# Antibody Replacements Against a DUF222 Domain-Containing Protein

The target is a DUF222 domain-containing protein from Actinomycetes.

Target sequence: MTASGPIAVDLDEGERALLRAGLLDWGGPARPTDALAVAMGFSDAARLSQEARALWQEIERTGSLTAQDWRRVMLAVEIVFVSDVVGSGLDWRFTSGISDTQTIETLRGLQRKLPRWRASVQFTLDNDGRVTDLDPNRPRA

Starting antibody Fv, with each chain numbered sequentially: VH: QVQLQQPGAEVVKPGASVRLSCKASGYTFTNYAMNWVKQRPGQGLEWIGNIYPGDGETNHNEKFKSKATLTADTSSSTAYMQLSSLTSDDSAVYYCARVDYLDPDKIYWGQGTTLTVSS VL: DVQMTQSPASLSVSVGETVTITCRASENIGFDVAWYQQKQGKSPQLLVYAADFLAAGVPSRFSGSGSGTQYSLKINSLQSEDFGSYYCQHQGRTRWTFGSGTKLEIK

Modelled complex:
Amino acid sequence: MTASGPIAVDLDEGERALLRAGLLDWGGPARPTDALAVAMGFSDAARLSQEARALWQEIERTGSLTAQDWRRVMLAVEIVFVSDVVGSGLDWRFTSGISDTQTIETLRGLQRKLPRWRASVQFTLDNDGRVTDLDPNRPRA
Amino acid sequence: QVQLQQPGAEVVKPGASVRLSCKASGYTFTNYAMNWVKQRPGQGLEWIGNIYPGDGETNHNEKFKSKATLTADTSSSTAYMQLSSLTSDDSAVYYCARVDYLDPDKIYWGQGTTLTVSS
Amino acid sequence: DVQMTQSPASLSVSVGETVTITCRASENIGFDVAWYQQKQGKSPQLLVYAADFLAAGVPSRFSGSGSGTQYSLKINSLQSEDFGSYYCQHQGRTRWTFGSGTKLEIK
Repeated sequence: MTASGPIAVDLDEGERALLRAGLLDWGGPARPTDALAVAMGFSDAARLSQEARALWQEIERTGSLTAQDWRRVMLAVEIVFVSDVVGSGLDWRFTSGISDTQTIETLRGLQRKLPRWRASVQFTLDNDGRVTDLDPNRPRA
Repeated sequence: QVQLQQPGAEVVKPGASVRLSCKASGYTFTNYAMNWVKQRPGQGLEWIGNIYPGDGETNHNEKFKSKATLTADTSSSTAYMQLSSLTSDDSAVYYCARVDYLDPDKIYWGQGTTLTVSS
Repeated sequence: DVQMTQSPASLSVSVGETVTITCRASENIGFDVAWYQQKQGKSPQLLVYAADFLAAGVPSRFSGSGSGTQYSLKINSLQSEDFGSYYCQHQGRTRWTFGSGTKLEIK
């Protein structure tokens, strides 16, 4: 166990629906590369969908994840919603059942509940584009 | 409560057109795609197509692209499917469905409209 | 277009038996599979979504499995209320595809 421990988030029904959609869309509609999956903090493209599903099951069970796991969740959800290149993009309302307008409103609410990690995330890529060192860095105060 | 209300039956003559309705309530109609599904007697389910009422975008099974026209009236929260040039092969139950497989408590099917095409 | 090949087309089985129904997708569709039960004269009812998540209120004797191109629905200790038709479904990016269905009858 890391010293930082799990972070509990009080999720409403819409936030649960968004997290579920964004994590489960990697199981089918989204088409990541290995390099993208690793950059997002997942093992590889083949395992991303399984790992995302496991994160959703933990959210549903406890509402709590480590800071690193929340970062992986938010990256997965943000990318699958926004990116028409690798995510659901323009088809999001069909894959998720949630409108773009409702999604961005809910997403902003979620982001405000979570630590701000952007500037403190560090990782190293090997020659194959895999993350070889991921520092989840502490949230900004 | 989410409900999708469909007329129980329609009887029409061959060669005619018919417009089937699906009235939605209990949710924001414009925020979810509406799907249409055909089932002939004793046969399986066939997806016809869908519409996103918020912008009118449609997707069709190619088999039904010339047969079915999908529209939505946002002021009445009603989705429509028009079937043209009816034949006996069009005799079936037609369902509307709003299925959100990401939220197991929000999976909704209409009761179906039985369309009979007979002379 | 993804095609779903469902088998068997029908089964004649007794209460208490264990049943497995399978679907094969024509291409890798990940976990984008749902399973439905349909009683005669009724609309379909969701059993399983995302390949292996059980829908709310569905008895634990039902289970889904699979990923990629091969999917199964398993019914343990079949009950009398389980007879009817079963369908797999691909919930694609903008499109749906149903399997041809499996009719489960009393032996």

All structures and binding outcomes described here come from computation, not from experiment.

## 1. Heavy-chain Glu57Lys

The Glu57Lys mutant is a much poorer predicted binder than the template, the best design so far and at this point the starting antibody. Glu57, in CDR-H2, forms a salt bridge with target Arg93 but also lies near the like-charged target Asp91. The mutant has no reliable pose, so its contacts are unknown. Lysine could relieve the repulsion from Asp91, but it would also replace attraction to Arg93 with repulsion, which probably matters more.

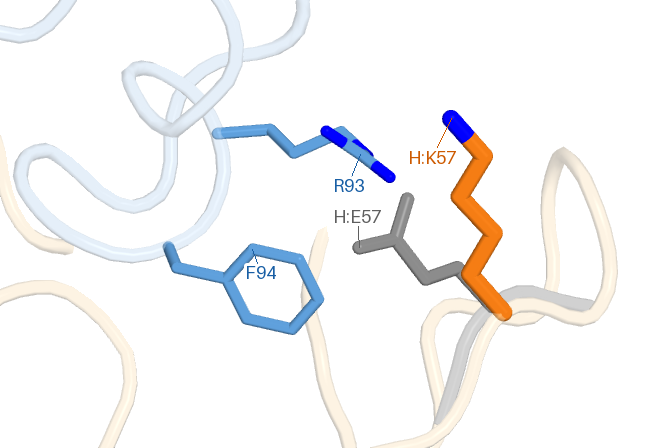
Heavy-chain Glu57Lys overlaid on the template pose near target Arg93 and Phe94, with the old side chain gray, the new one orange and target residues blue. Throughout, dashed lines are the polar contacts of just the one model drawn; the description keeps to bonds found in a majority of the models.

## 2. Heavy-chain Tyr101Glu

Tyr101Glu is predicted to be strongly deleterious. Tyr101, in CDR-H3, only grazes target Asp25, Pro29 and Thr95, and the mutant cannot be placed confidently. Such light contacts hardly explain so large a loss. The ring may support the shape of the loop, or a new carboxylate may be unwelcome near Asp25.

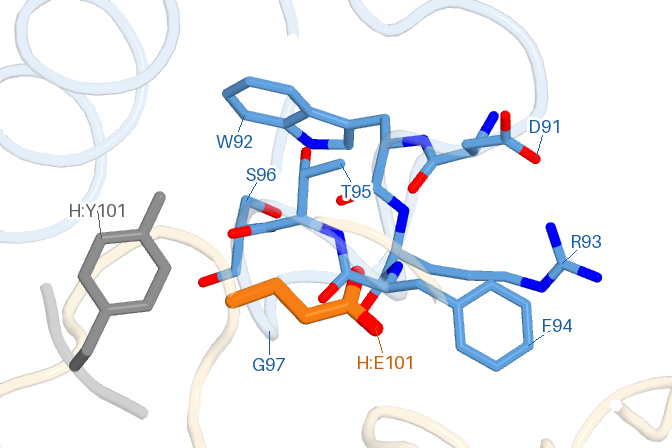
Heavy-chain Tyr101Glu overlaid on the template pose beside target residues Asp91 to Gly97.

## 3. Heavy-chain Tyr52Arg

Replacing Tyr52 with arginine gives a far poorer predicted binder. This CDR-H2 tyrosine packs against target Arg93 and Phe94, partners well suited to a flat aromatic ring. With arginine, the binding geometry becomes uncertain. Loss of the ring is a likely cause, perhaps aggravated by a positive charge beside Arg93.

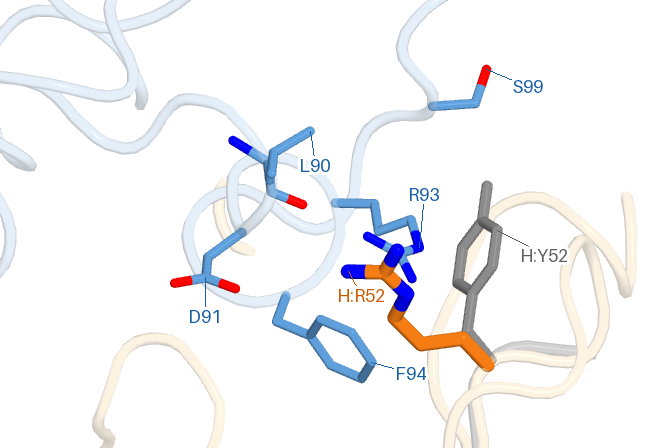
Heavy-chain Tyr52Arg overlaid on the template pose near target Asp91, Arg93 and Phe94.

## 4. Heavy-chain Tyr52Pro

Tyr52Pro is also predicted to be highly deleterious, and no dependable complex emerges. Proline is too short to reproduce the packing on target Arg93 and Phe94, and it restricts the backbone. Since it adds no charge, the two Tyr52 mutants together suggest that the ring itself matters.

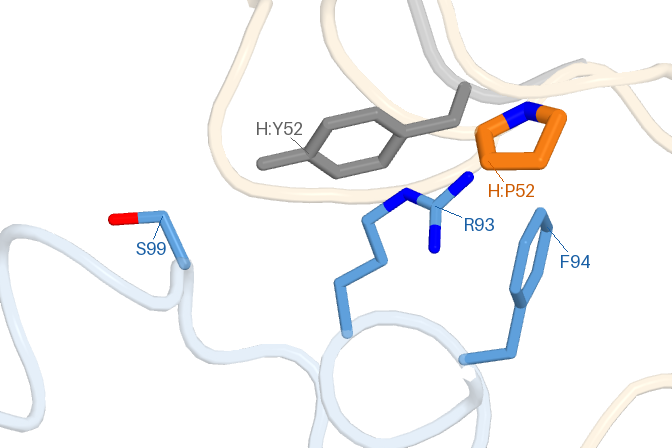
Heavy-chain Tyr52Pro overlaid on the template pose near target Arg93, Phe94 and Ser99.

## 5. Heavy-chain Tyr32Trp and Leu102Gly

This double mutant is a poorer predicted binder. In the template, CDR-H1 Tyr32 rests on target Gly97. Leu102, in CDR-H3, packs against target Arg20, Ala21 and Leu24, and its backbone hydrogen-bonds to Arg20. The mutant's pose is unresolved. Glycine would remove nonpolar packing on this helix, while tryptophan might crowd Gly97, and the two effects cannot be separated.

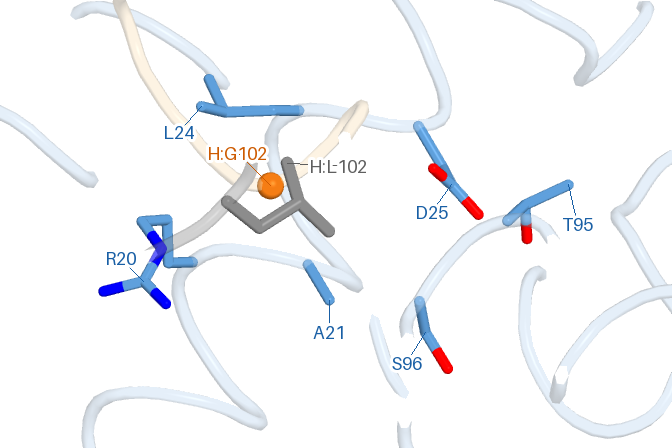
Heavy-chain Leu102Gly with target Arg20, Ala21, Leu24, Asp25, Thr95 and Ser96.

## 6. Heavy-chain Tyr52Trp and Tyr101Leu

Together, Tyr52Trp and Tyr101Leu are predicted to be severely deleterious, leaving no trustworthy pose. Tryptophan keeps an aromatic face for target Arg93 and Phe94 but may be too large. Leucine removes the ring that brushes target Asp25, Pro29 and Thr95. Either could be responsible, although the earlier single mutants suggest that both positions depend on the shape of tyrosine.

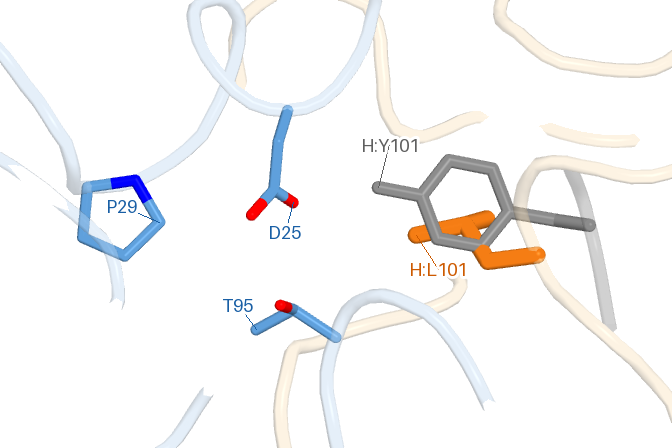
Heavy-chain Tyr101Leu with target Asp25, Pro29 and Thr95.

## 7. Heavy-chain Asn59Arg and Leu102Tyr

Combining Asn59Arg with Leu102Tyr produces a much poorer predicted binder, whose position on the target is uncertain. Asn59, in CDR-H2, makes only marginal contact with target Phe94, and arginine would add bulk and charge there. Tyrosine may fit less well than leucine against target Arg20, Ala21 and Leu24. A need for a medium-sized side chain would fit both Leu102 mutants, but neither isolates that position.

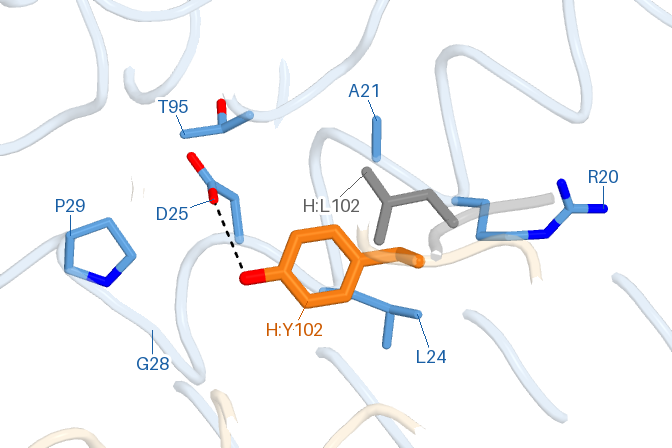
Heavy-chain Leu102Tyr among target residues including Arg20, Ala21, Leu24 and Asp25.

## 8. Heavy-chain Asp103Asn and light-chain Phe31Tyr

This pair of replacements is predicted to be beneficial. In CDR-H3, Asp103 just reaches target Arg20, whereas Asn103 makes no consistent target contact. In CDR-L1, Tyr31 keeps the backbone-to-backbone hydrogen bond to target Gly27 and the packing on Gly27 and Arg53, but loses the contact with Ser49. Elsewhere, heavy-chain Leu102 gains packing on target Glu13 and loses it on Leu24, while light-chain Arg93 gains packing on target Pro29.

These contacts do not clearly explain the gain, which may reflect a small shift in the fit, and neither replacement can be credited alone. Both enter the template.

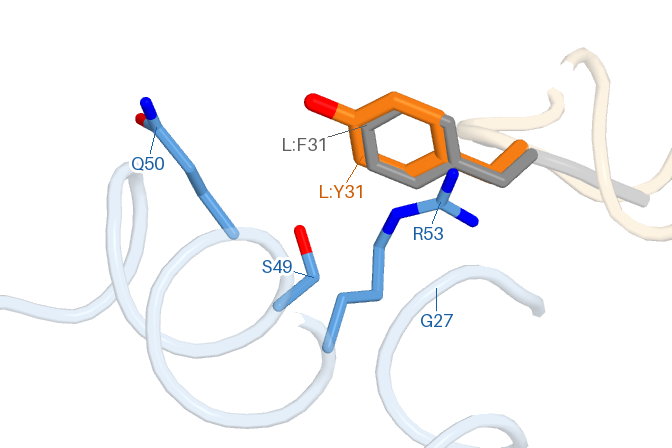
Light-chain Phe31Tyr with target Gly27, Ser49, Gln50 and Arg53.

## 9. Light-chain Phe53Asp and Thr94Glu

The mutant carrying Phe53Asp and Thr94Glu is a far poorer predicted binder than the new template. Phe53, in CDR-L2, lies against target Leu24, Arg53, Trp56 and Gln57. Thr94, in CDR-L3, packs on target Asp91 and Phe94. No convincing pose is found for the mutant. Aspartate might pair with Arg53 but would give up a broad nonpolar surface, and glutamate would bring negative charge close to Asp91. Either could be costly.

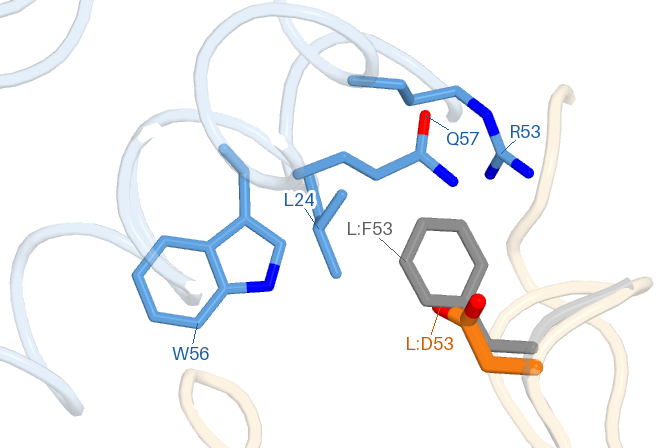
Light-chain Phe53Asp overlaid on the template pose near target Leu24, Arg53, Trp56 and Gln57.

## 10. Light-chain Thr94Ser

Thr94Ser is predicted to be strongly deleterious, and the complex is no longer modelled with confidence. Serine retains the hydroxyl of threonine and lacks only a methyl group. The branched shape may therefore be needed to pack against target Asp91 and Phe94 or to steady CDR-L3. Even a conservative replacement can matter at a close contact.

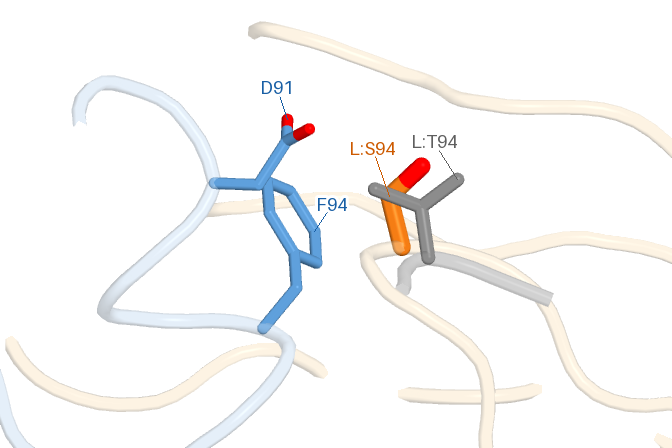
Light-chain Thr94Ser with target Asp91 and Phe94.

## 11. Heavy-chain Glu57Lys and light-chain Phe53Met

Pairing Glu57Lys with Phe53Met yields a much poorer predicted binder with no settled pose. Lysine again removes the acidic partner of target Arg93. Methionine stays nonpolar but offers no flat ring to target Leu24, Arg53, Trp56 and Gln57. Because Glu57Lys alone causes a large predicted loss in the starting antibody, this mutant says little about methionine.

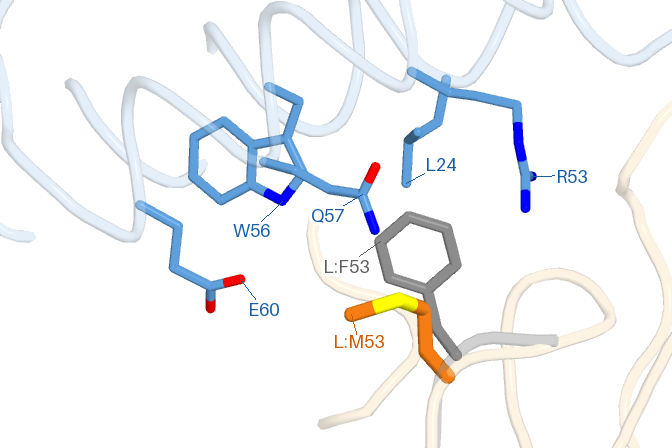
Light-chain Phe53Met overlaid on the template pose near target Leu24, Arg53, Trp56, Gln57 and Glu60.

## 12. Heavy-chain Asp55Gly and light-chain Tyr31Ser

These two replacements are predicted to be highly deleterious in combination. Asp55, in CDR-H2, shares target Arg93 with heavy-chain Glu57, forming a salt bridge that glycine cannot make. Serine could in principle keep the backbone hydrogen bond of Tyr31 to target Gly27, but hardly its ring packing on Gly27 and Arg53. The mutant's contacts cannot be read reliably, and either loss might account for the result.

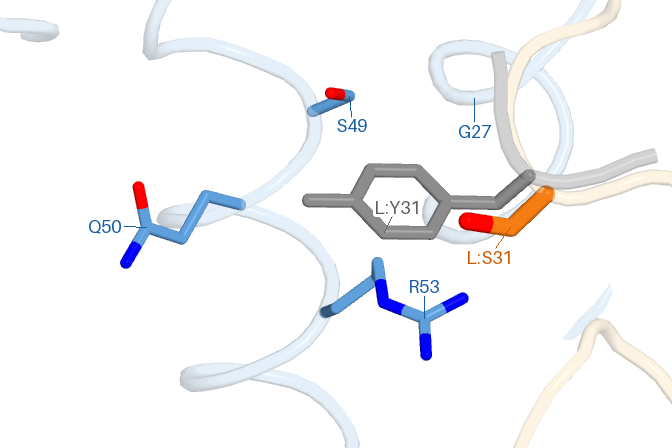
Light-chain Tyr31Ser overlaid on the template pose near target Gly27, Ser49, Gln50 and Arg53.

## 13. Light-chain Tyr31Trp

With Tyr31Trp alone, the antibody is a far poorer predicted binder and lacks a well-defined pose. Phenylalanine and tyrosine both fit against target Gly27 and Arg53 while the backbone hydrogen-bonds to Gly27. The wider indole may prevent this close approach, which suggests that the site suits a single aromatic ring.

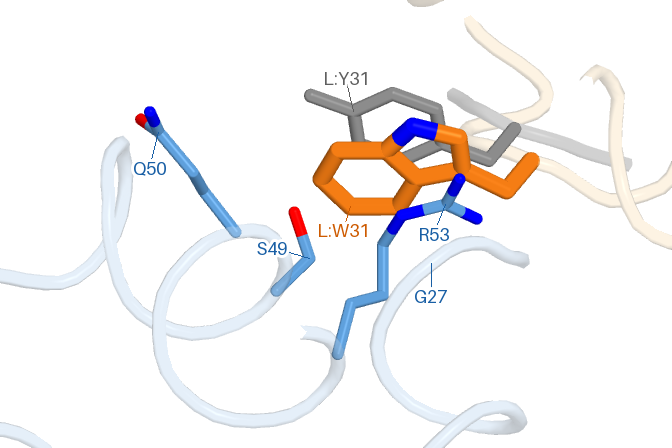
Light-chain Tyr31Trp overlaid on the template pose near target Gly27, Ser49, Gln50 and Arg53.

## 14. Light-chain Asn28Thr and Phe53Leu

Asn28Thr with Phe53Leu is predicted to be severely deleterious, and the model gives no firm placement. Asn28, in CDR-L1, only brushes target Arg31, although a branched threonine could alter the loop. Leucine would cover less of target Leu24, Arg53, Trp56 and Gln57 than phenylalanine does. All three Phe53 mutants are consistent with a need for the ring, but each carries a second replacement.

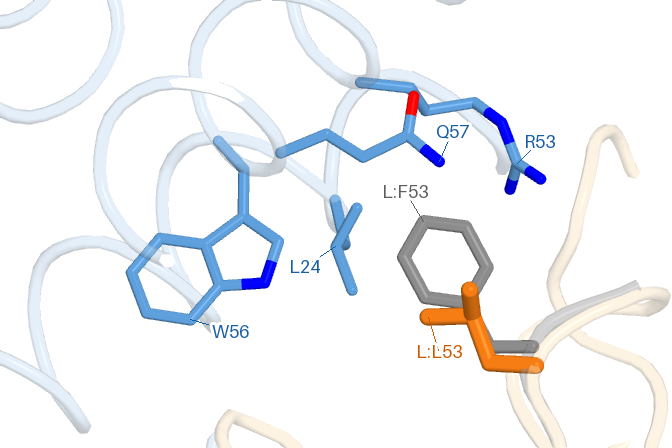
Light-chain Phe53Leu overlaid on the template pose near target Leu24, Arg53, Trp56 and Gln57.

## 15. Heavy-chain Tyr32Ser and Asp100Ala

The Tyr32Ser and Asp100Ala mutant is a much better predicted binder. Where Tyr32 packs on target Gly97, Ser32 makes only a glancing contact. Asp100, in CDR-H3, has no persistent target partner, whereas Ala100 packs on target Ser96. Nearby, heavy-chain Tyr101 gains packing on target Thr95, and heavy-chain Leu102 trades target Glu13 for Ala21 and Leu24. Heavy-chain Glu57 is also no longer close to the like-charged target Asp91.

Removing a bulky ring and a charge with no target partner may let CDR-H3 settle more closely against the target. The individual contributions are unknown, and both replacements are carried into the template.

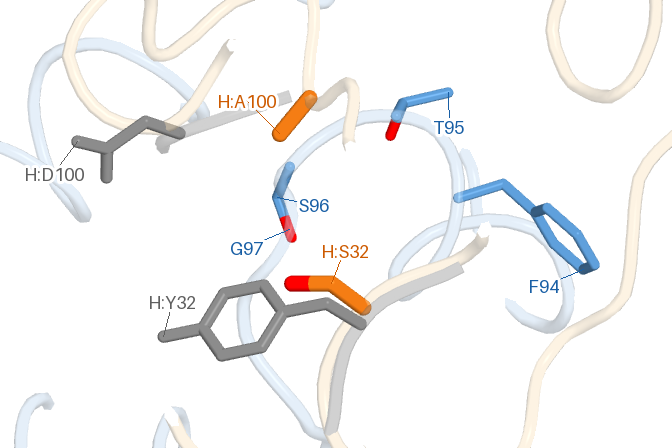
Heavy-chain Asp100Ala and Tyr32Ser near target Phe94 to Gly97, with the earlier binder overlaid on the new pose.

## 16. Light-chain Asp32Ala

Asp32Ala is predicted to be beneficial. In the current template, this CDR-L1 aspartate only skims target Gly27, Gly28 and Pro29, whereas alanine packs on Gly28. That stretch offers no positive side chain to compensate a carboxylate for losing its surrounding water, so a small nonpolar group probably suits it better. The replacement is kept.

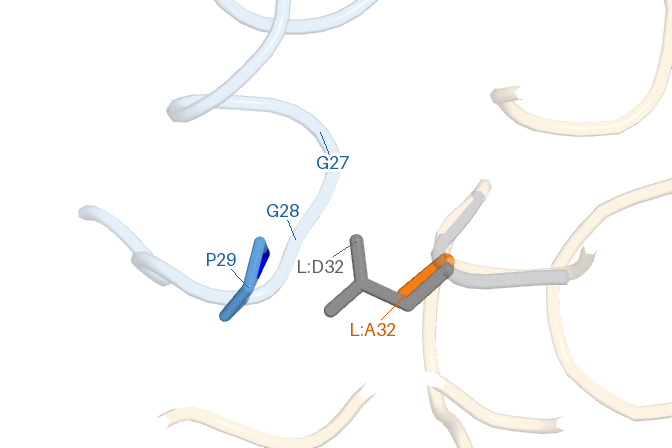
Light-chain Asp32Ala with target Gly27, Gly28 and Pro29.

## What the predictions favor

The best design is mutant 16, a far better predicted binder than the starting antibody, with a confidently modelled interface. It carries heavy-chain Tyr32Ser, Asp100Ala and Asp103Asn, together with light-chain Phe31Tyr and Asp32Ala.

Final sequence: VH: QVQLQQPGAEVVKPGASVRLSCKASGYTFTNSAMNWVKQRPGQGLEWIGNIYPGDGETNHNEKFKSKATLTADTSSSTAYMQLSSLTSDDSAVYYCARVAYLNPDKIYWGQGTTLTVSS VL: DVQMTQSPASLSVSVGETVTITCRASENIGYAVAWYQQKQGKSPQLLVYAADFLAAGVPSRFSGSGSGTQYSLKINSLQSEDFGSYYCQHQGRTRWTFGSGTKLEIK

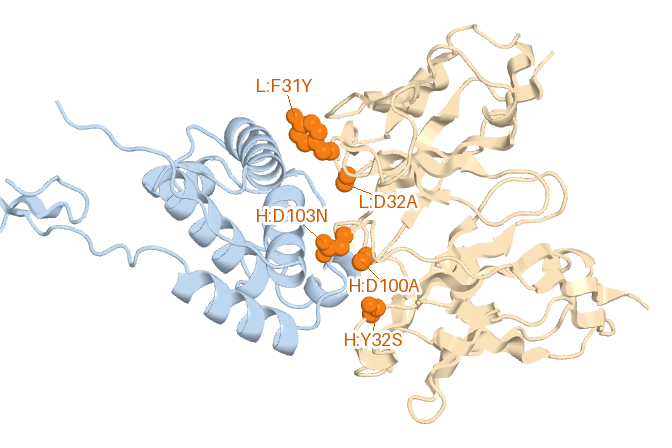
The final complex, with the target pale blue, the binder pale orange and side chains that differ from the start shown as orange spheres.

Around target Asp91, Arg93 and Phe94, the predictions favor complementary charges and close packing. Heavy-chain Asp55 and Glu57 form salt bridges with target Arg93, and light-chain Arg93 forms one with target Asp91. Heavy-chain Tyr52 supplies a ring and light-chain Thr94 a small branched side chain against Phe94.

In CDR-H3, the predictions favor keeping Tyr101 and Leu102. In the final model, both make backbone hydrogen bonds with target Thr95, while Tyr101 packs on Pro29 and Leu102 on a surface that includes Ala21 and Leu24. Heavy-chain Asn103 now hydrogen-bonds to target Arg20, with which heavy-chain Asp105 forms a salt bridge.

Around target Arg53, single aromatic rings are favored at light-chain positions 31 and 53, although the evidence for the latter comes from double mutants. Light-chain Asp52 provides a salt bridge there. Small, uncharged side chains are favored at light-chain position 32, facing target Gly28, and jointly at heavy-chain positions 32 and 100, near target Ser96 and Gly97.

The predictions argue against positive charge facing target Arg93, tryptophan at light-chain position 31, trimming light-chain Thr94, and carboxylates that approach the target without a charged partner.